# Antibody Fv Mutations Against a Lysobacter Carboxypeptidase Regulatory-like Domain-Containing Protein

The target is a carboxypeptidase regulatory-like domain-containing protein from Lysobacter.

Target sequence: MKRSIFAVAAFSLLAFSAQAQQSAGNLMGYNKPGDTVEVSGVGTGYHREITVEAETGKWMIRQVPIGTYHIVVKHADGTADAPKGIAVKAGTTARIK

Starting antibody Fv, each chain numbered sequentially: VH: EVQLLESGGGVVQPGGSLRLSCAASGFTFNDYIENWVRQAPGRGLEWVSAIDGNGGRTYYADSVKGRFTISRDNSKNTLYLQMNSLRAEDTAVYYCAKIVFLPSSGSSYFALAYWGQGTLVTVSS VL: DIVMTQSPLSLPVTPGEPASISCRSSQSLVISSGLTFLDWYLQKPGQSPQLLIYLNSKRVSGVPDRFSGSGSGTDFTLKISRVEAEDVGVYYCMQLFQFPLTFGQGTRLEIK

Predicted structure:
Amino acid sequence: MKRSIFAVAAFSLLAFSAQAQQSAGNLMGYNKPGDTVEVSGVGTGYHREITVEAETGKWMIRQVPIGTYHIVVKHADGTADAPKGIAVKAGTTARIK
Amino acid sequence: EVQLLESGGGVVQPGGSLRLSCAASGFTFNDYIENWVRQAPGRGLEWVSAIDGNGGRTYYADSVKGRFTISRDNSKNTLYLQMNSLRAEDTAVYYCAKIVFLPSSGSSYFALAYWGQGTLVTVSS
Amino acid sequence: DIVMTQSPLSLPVTPGEPASISCRSSQSLVISSGLTFLDWYLQKPGQSPQLLIYLNSKRVSGVPDRFSGSGSGTDFTLKISRVEAEDVGVYYCMQLFQFPLTFGQGTRLEIK
């Protein structure tokens, strides 16, 4: 009984994980430490912010739904760069300049 | 330059089917979201369906869900709308329109910027 | 769904005078960076809709500067500082925040 339930759950998790990878990708870039990167999906309702790591300036967002995105980099001094657009494709990592 | 041309409209009885096509030129990549928007005679604009060219995710208005199917053929750069179980309230001019990446000074933005000329679908008993 | 409400629905204007069209959304279209997912369209008689203003306040290339968009959160305004005969048509606001994309009812601008 419990082994069957566990096996079904494990199989469901594997299937779900495979589906998520095919329907999502990653975003990454390099910016100044302390910058905030705001990611907004065009028409999808996806919105997320991430703070750039202090050591390398590298940032990454995993499992971003496939689609079209606006990217805004906000600086610690309250200014922001002009918005940039990017596509996220299944199973890929899109790099922001 | 970007050009969109719809075709496949016509007169059909309730319960019938039609397939609309939208031929696009001036695009070389699937980095856009393609849409169908309709306008009933004398009425406002109503969004119908979208397909994201990046992986084929589809979206539908509740009024058409289960009856209409959006698709694309990347090799032909053509968008389709298969309309089944048509109803009188589906009578409209159907536009294809693209959310595209528009160049601007100092920024890039996405907007529903390119529209075809429309094709008329008439559902009458 | 995000409901978009326009007023007025009919707007007769004397040539050379200003016009103002209001649009209200049932929820905020602004994200924390200040990006505002609100567009304005003009549909001239017998034509397809054409984009005038994107991101609330930015004019598409070729759109005259007598057109301006402003607003915040849920309340938006399209202004035409001096209406010309070529401005006749139906104006729509539309939200690009999330699917389903939704339009206002339209404002018919006419010359008196």

Every structure and every binding outcome described here comes out of a model; none has been measured.

## Heavy p.Phe101His with light p.Leu35Asn

If we introduce heavy p.Phe101His and light p.Leu35Asn, what we will see, by prediction, is looser binding than the starting template gives. In the template, heavy Phe101 in CDR-H3 packs against target Gly85, while light Leu35 in CDR-L1 sits against target His70, Val72 and Pro83. The mutant's pose is too uncertain to read new contacts. Both mutations put polar groups where greasy ones were, which may cost packing. The template stays.

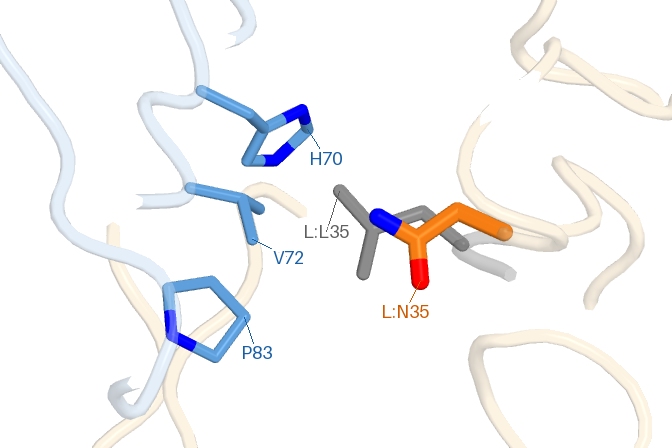
Light p.Leu35Asn near target His70, Val72 and Pro83, with the old side chain gray, the new one orange and the target's residues blue. The close-ups each come from a single predicted structure, whose polar contacts are dashed; only those that persist from model to model count as bonds in the text.

## Heavy p.Asp52Thr with light p.Leu35His

Carrying heavy p.Asp52Thr and light p.Leu35His, the binder is predicted to attach to the target far less firmly. Heavy Asp52 in CDR-H2 rests on target Gly67, and light Leu35 again covers His70, Val72 and Pro83. The model offers no reliable placement for either replacement. Histidine is more polar than leucine, so it probably suits this largely apolar patch less well, though the two mutations cannot be separated. The template is unchanged.

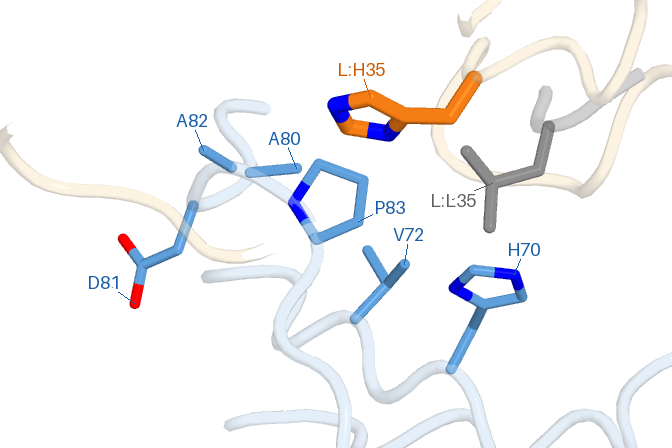
Light p.Leu35His with target His70, Val72, Ala80, Asp81, Ala82 and Pro83.

## Light p.Ser33Tyr with light p.Leu96Tyr

For binding to the target, the pair light p.Ser33Tyr and p.Leu96Tyr is predicted to be detrimental. Light Ser33 in CDR-L1 hydrogen-bonds to target Glu38 through both backbone and side chain, and touches Val72. Light Leu96 in CDR-L3 packs on Val42 and shares a backbone-to-backbone hydrogen bond with Gly43. Where the tyrosines go is not predicted with confidence. Two much larger side chains may simply crowd a close fit. The template stays.

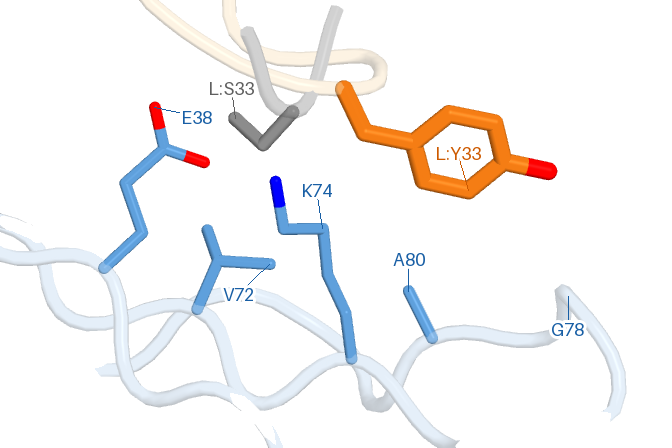
Light p.Ser33Tyr with target Glu38, Val72, Lys74, Gly78 and Ala80.

## Heavy p.Asp31Ser with heavy p.Asp52Ser

As far as binding the target goes, heavy p.Asp31Ser with p.Asp52Ser is predicted to be detrimental. Heavy Asp31 in CDR-H1 packs on target Ala87 and forms a salt bridge with Lys89; heavy Asp52 lies on Gly67. The mutant pose is again uncertain, but serine carries no charge, so the salt bridge cannot form, and this likely contributes to the loss. The template is kept.

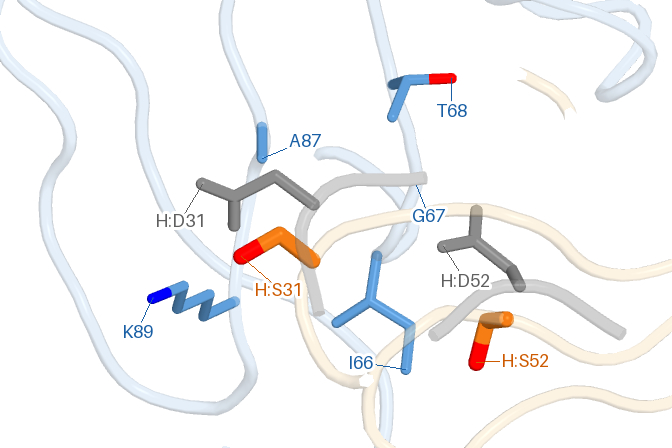
Heavy p.Asp31Ser and p.Asp52Ser with target Ile66, Gly67, Thr68, Ala87 and Lys89.

## Heavy p.Gly106Asp with light p.Phe37Tyr

The effect of heavy p.Gly106Asp and light p.Phe37Tyr on binding is predicted to be favorable, and this design becomes the template. Light Phe37 in CDR-L1 only packs on target Ser40. Tyr37 packs on both Ser40 and His70 and hydrogen-bonds to both. Heavy residue 106, in CDR-H3, grazes Ala82 before and after. Tyrosine keeps the aromatic ring and adds a hydroxyl, a plausible source of the gain, although the aspartate's share is unknown.

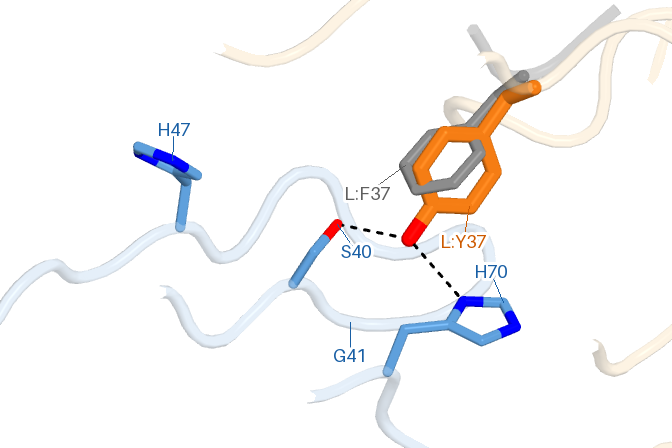
Light p.Phe37Tyr with target Ser40, Gly41, His47 and His70.

## Heavy p.Phe110Thr with light p.Tyr37Val

If we introduce heavy p.Phe110Thr and light p.Tyr37Val, what we will see in the model is far looser binding. Heavy Phe110 in CDR-H3 packs on target Val42, Thr68, His70 and Gly85, and its backbone hydrogen-bonds to His70. Light Tyr37 has its new contacts with Ser40 and His70. No dependable mutant pose emerges. Both replacements are smaller and lack an aromatic ring, so lost packing is a reasonable inference. The template holds.

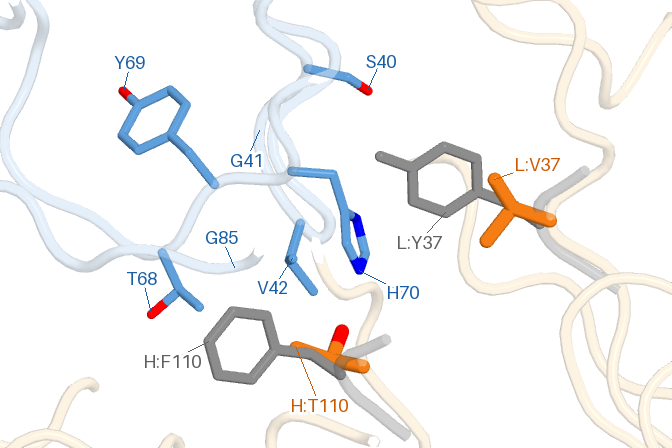
Heavy p.Phe110Thr and light p.Tyr37Val, laid onto the earlier design's pose, with target Ser40, Gly41, Val42, Thr68, Tyr69, His70 and Gly85.

## Heavy p.Phe101Leu with light p.Phe97Leu

Carrying heavy p.Phe101Leu and light p.Phe97Leu, the binder is predicted to attach far more firmly, and it becomes the template. Heavy Leu101 still packs on target Gly85, as Phe101 does. Light Phe97 in CDR-L3 only grazes the target, whereas Leu97 makes a backbone-to-backbone hydrogen bond with Gly45. Elsewhere, heavy Ser108 gains hydrogen bonds to the Gly85 backbone, while heavy Asn54 loses its contacts with Gly67. The smaller leucines may let the loops settle closer, but the contacts do not say which mutation matters more.

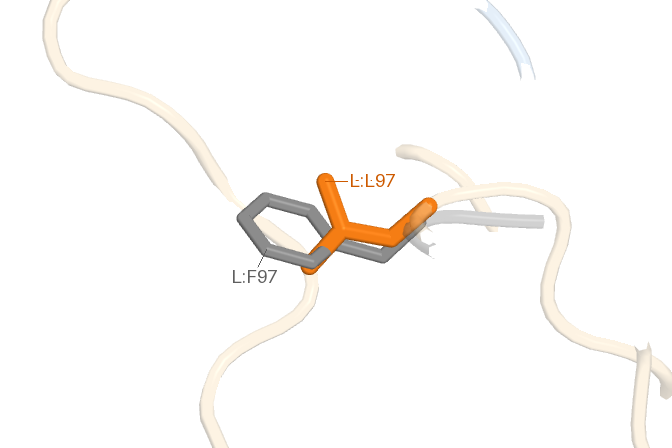
Light p.Phe97Leu, with no target residue close enough to be drawn.

## Heavy p.Ile99Leu with heavy p.Tyr109Thr

For binding to the target, heavy p.Ile99Leu with p.Tyr109Thr is predicted to be neutral. Both sit in CDR-H3. Ile99 just reaches target Val42, while Leu99 packs on Val42 and Thr68. Tyr109 packs on His70; Thr109 does so too and adds Pro83. Against these gains, the side chain of heavy Ser108 loses its hydrogen bond to the Gly85 backbone, which may offset them. The template does not change.

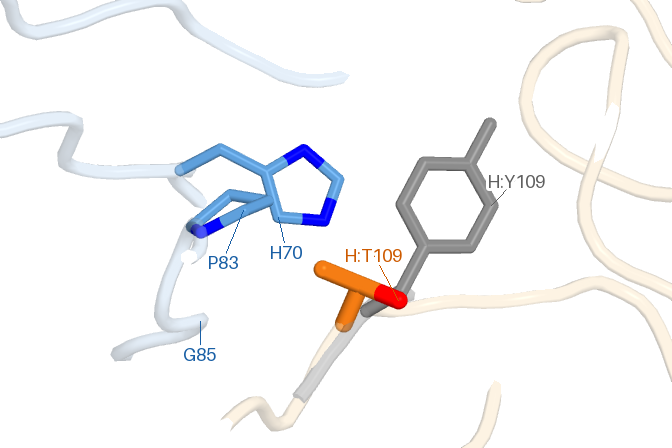
Heavy p.Tyr109Thr with target His70, Pro83 and Gly85.

## Heavy p.Tyr32Lys with heavy p.Phe110Pro

As far as binding the target goes, heavy p.Tyr32Lys with p.Phe110Pro is predicted to be strongly detrimental. Heavy Tyr32 in CDR-H1 packs on target Thr68 and Ala87. Phe110 now covers Val42, Thr68, Tyr69, His70, Gly85 and Ile86, with its backbone hydrogen bond to His70 intact. The mutant has no trustworthy pose. Two aromatic rings disappear together, which probably strips away much packing. The template remains.

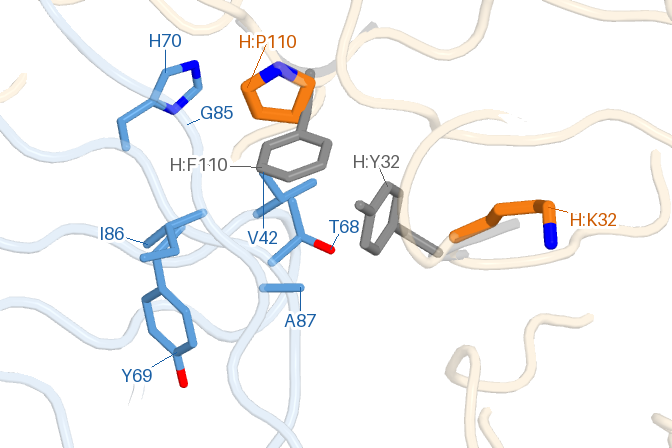
Heavy p.Phe110Pro and p.Tyr32Lys with target Val42, Thr68, Tyr69, His70, Gly85, Ile86 and Ala87.

## Heavy p.Tyr109Leu with heavy p.Phe110Tyr

The effect of heavy p.Tyr109Leu and p.Phe110Tyr on binding is predicted to be strongly detrimental. Leu109 still packs on target His70, but Tyr110 keeps only His70 from Phe110's broad set of partners and loses the backbone hydrogen bond. Light Tyr37 also leaves Ser40, and light Leu96 leaves Val42. Tyrosine's added polarity may fit poorly among these neighbors; an aromatic ring alone is evidently no guarantee. The template stays.

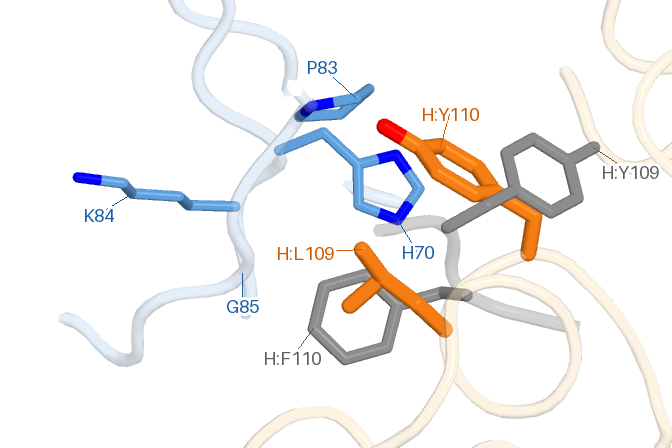
Heavy p.Phe110Tyr and p.Tyr109Leu, with the old binder laid onto the new pose, near target His70, Pro83, Lys84 and Gly85.

## Heavy p.Ser108Thr with light p.Tyr37Gln

If we introduce heavy p.Ser108Thr and light p.Tyr37Gln, what we will see is, by prediction, much looser binding. Heavy Ser108 in CDR-H3 hydrogen-bonds backbone to backbone with target Pro83 and Gly85, and its side chain also bonds to the Gly85 backbone. Light Tyr37 packs on Ser40, Val42 and His70 and hydrogen-bonds to Ser40 and His70. The mutant's contacts cannot be read reliably. Glutamine is polar but not aromatic, so lost ring packing may contribute. The template is kept.

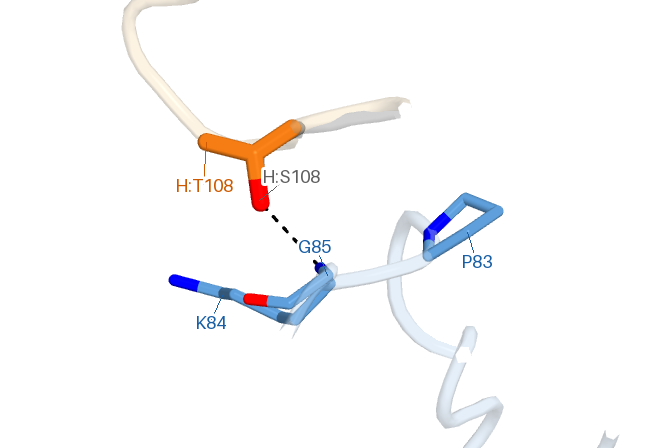
Heavy p.Ser108Thr with target Pro83, Lys84 and Gly85.

## Heavy p.Tyr109His with light p.Ser32Arg

Carrying heavy p.Tyr109His and light p.Ser32Arg, the binder is predicted to attach far less firmly. His109 keeps target His70 and adds Pro83. Light Ser32 in CDR-L1 hydrogen-bonds to Glu38, Glu49 and Lys74; Arg32 keeps the backbone bond to Glu38, packs on His47 and forms a salt bridge with Glu49. The listed contacts look respectable and do not explain so large a drop. The template holds.

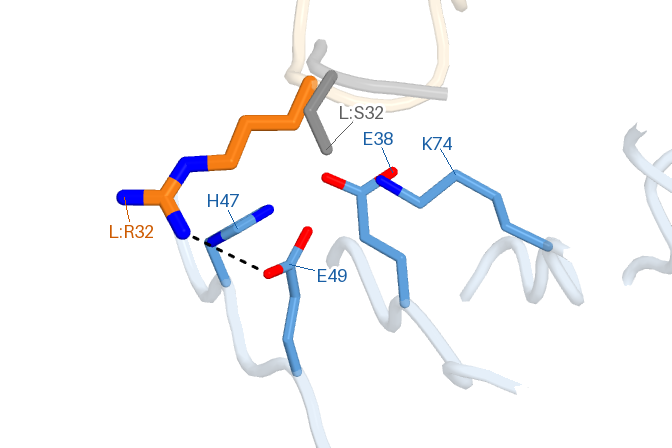
Light p.Ser32Arg, tried with heavy p.Tyr109His, near target Glu38, His47, Glu49 and Lys74.

## Light p.Ser32Arg with light p.Leu96Tyr

For binding to the target, light p.Ser32Arg with p.Leu96Tyr is predicted to be detrimental. Arg32 again gains the salt bridge with target Glu49 and gives up its side-chain hydrogen bonds to Glu38 and Lys74. Tyr96 retains both Val42 packing and the backbone bond with Gly43. Arginine's positive charge near Lys74 may be unwelcome, but the contacts leave the result largely unexplained. The template stays.

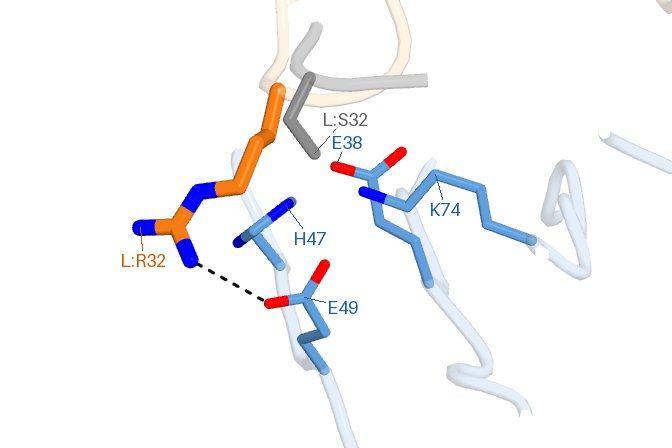
Light p.Ser32Arg, tried with light p.Leu96Tyr, near target Glu38, His47, Glu49 and Lys74.

## Heavy p.Ser108Val with light p.Leu55Glu

As far as binding the target goes, heavy p.Ser108Val with light p.Leu55Glu is predicted to be strongly detrimental. Val108 loses all of Ser108's hydrogen bonds to target Pro83 and Gly85 and merely grazes that strand. Nearby, heavy Leu101 leaves Gly85, Ser107 leaves Ala82, and Phe110 leaves Ile86. Light residue 55 in CDR-L2 has no steady contact either way. Valine's side chain cannot hydrogen-bond, which likely contributes. The template is unchanged.

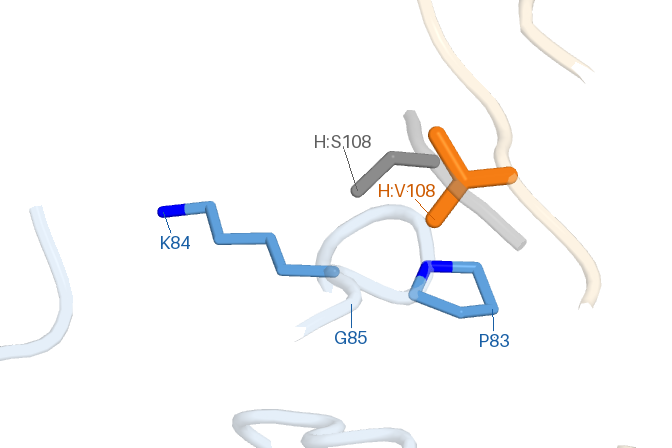
Heavy p.Ser108Val with target Pro83, Lys84 and Gly85.

## Heavy p.Phe110Trp with light p.Gly34Arg

The effect of heavy p.Phe110Trp and light p.Gly34Arg on binding is predicted to be favorable, making this the template. Trp110 keeps most of Phe110's packing, adds target Ala87, and its side chain hydrogen-bonds to the backbones of Tyr69 and Ile86. Light Gly34 in CDR-L1 touches nothing steadily; Arg34 packs on Ala80, Asp81 and Ala82 and hydrogen-bonds to the Ala80 backbone. Some light-chain contacts with Glu38 and Glu49 vanish. The larger side chains probably repay that by covering more surface, though their shares are inseparable.

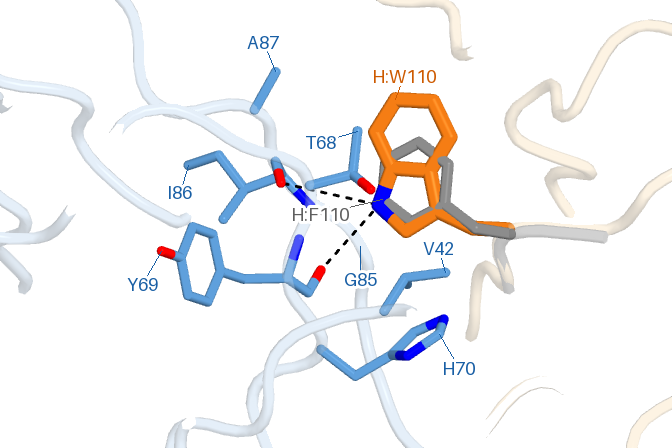
Heavy p.Phe110Trp with target Val42, Thr68, Tyr69, His70, Gly85, Ile86 and Ala87.

## Heavy p.Asn54Asp with light p.Leu96Thr

If we introduce heavy p.Asn54Asp and light p.Leu96Thr, what we will see in the model is much looser binding. Heavy residue 54 in CDR-H2 makes only marginal contact before and after. Light Thr96 keeps the backbone bond with target Gly43 but drops the packing on Val42, and light Arg34 loses much of its hold on the Ala80 to Ala82 loop. Threonine is smaller and more polar than leucine, a likely part of the loss. The template stays.

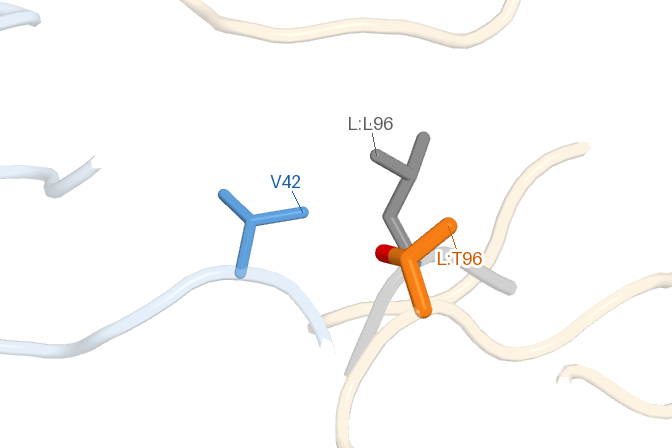
Light p.Leu96Thr with target Val42.

## Heavy p.Ile33Val with heavy p.Asp52Asn

Carrying heavy p.Ile33Val and p.Asp52Asn, the binder is predicted to attach with equal firmness. Heavy Ile33 in CDR-H1 packs on target Val42 and Thr68, while the shorter Val33 just brushes Thr68. Residue 52 lightly touches Ile66 and Gly67 as either aspartate or asparagine. These conservative swaps probably change too little to matter. The template remains.

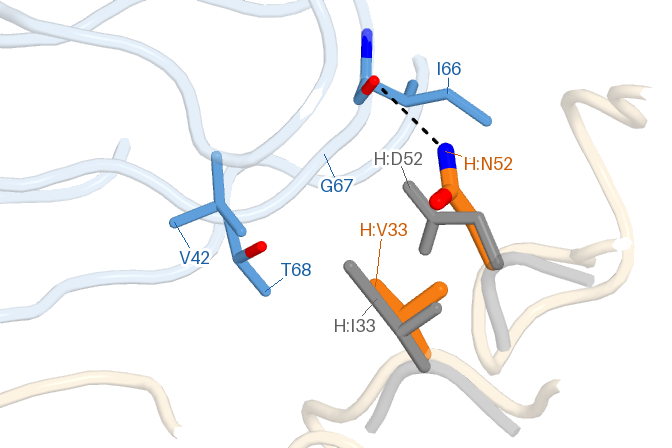
Heavy p.Ile33Val and p.Asp52Asn with target Val42, Ile66, Gly67 and Thr68.

## The final design

The best design is therefore the one carrying heavy p.Phe101Leu, p.Gly106Asp and p.Phe110Trp with light p.Gly34Arg, p.Phe37Tyr and p.Phe97Leu. It is predicted to bind far better than the starting antibody.

Final sequence: VH: EVQLLESGGGVVQPGGSLRLSCAASGFTFNDYIENWVRQAPGRGLEWVSAIDGNGGRTYYADSVKGRFTISRDNSKNTLYLQMNSLRAEDTAVYYCAKIVLLPSSDSSYWALAYWGQGTLVTVSS VL: DIVMTQSPLSLPVTPGEPASISCRSSQSLVISSRLTYLDWYLQKPGQSPQLLIYLNSKRVSGVPDRFSGSGSGTDFTLKISRVEAEDVGVYYCMQLLQFPLTFGQGTRLEIK

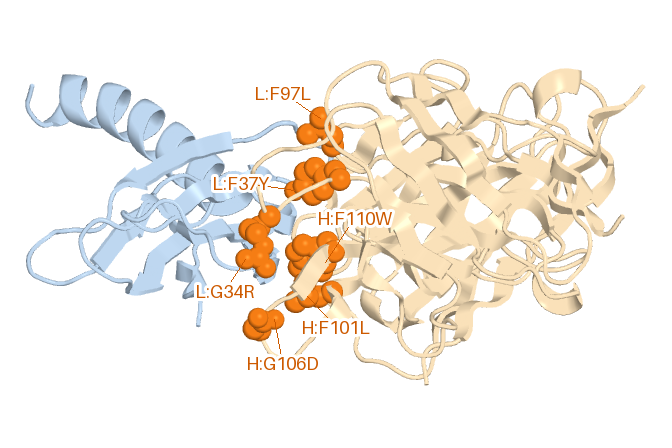
The whole final complex, target pale blue and binder pale orange, with side chains that differ from the start as orange spheres.

## What this target wants from a binder

The predictions favor a large aromatic at heavy 110, set against target Val42, Thr68, His70 and Gly85. Tryptophan is in the best design, while threonine, proline and tyrosine all appear in much weaker ones, each alongside another mutation. Next to it, heavy 108 is best left as serine: threonine and valine both coincide with large losses. Leucine at heavy 101 is favored over histidine.

On the light chain, the predictions favor tyrosine at 37, which combines a ring with hydrogen bonding near Ser40 and His70; valine and glutamine fare badly in their pairs. Leucine suits 35, where polar asparagine and histidine accompany losses, and 96, where tyrosine and threonine do. Arginine at 34 offers a useful reach to the Ala80 to Ala82 loop, but at 32 it appears only in weaker designs, despite its salt bridge with Glu49.

Keeping heavy Asp31 opposite Lys89 looks prudent. Heavy 33, 52 and 99 seem to tolerate close relatives. Since every trial pairs two mutations, these remain leanings rather than isolated effects.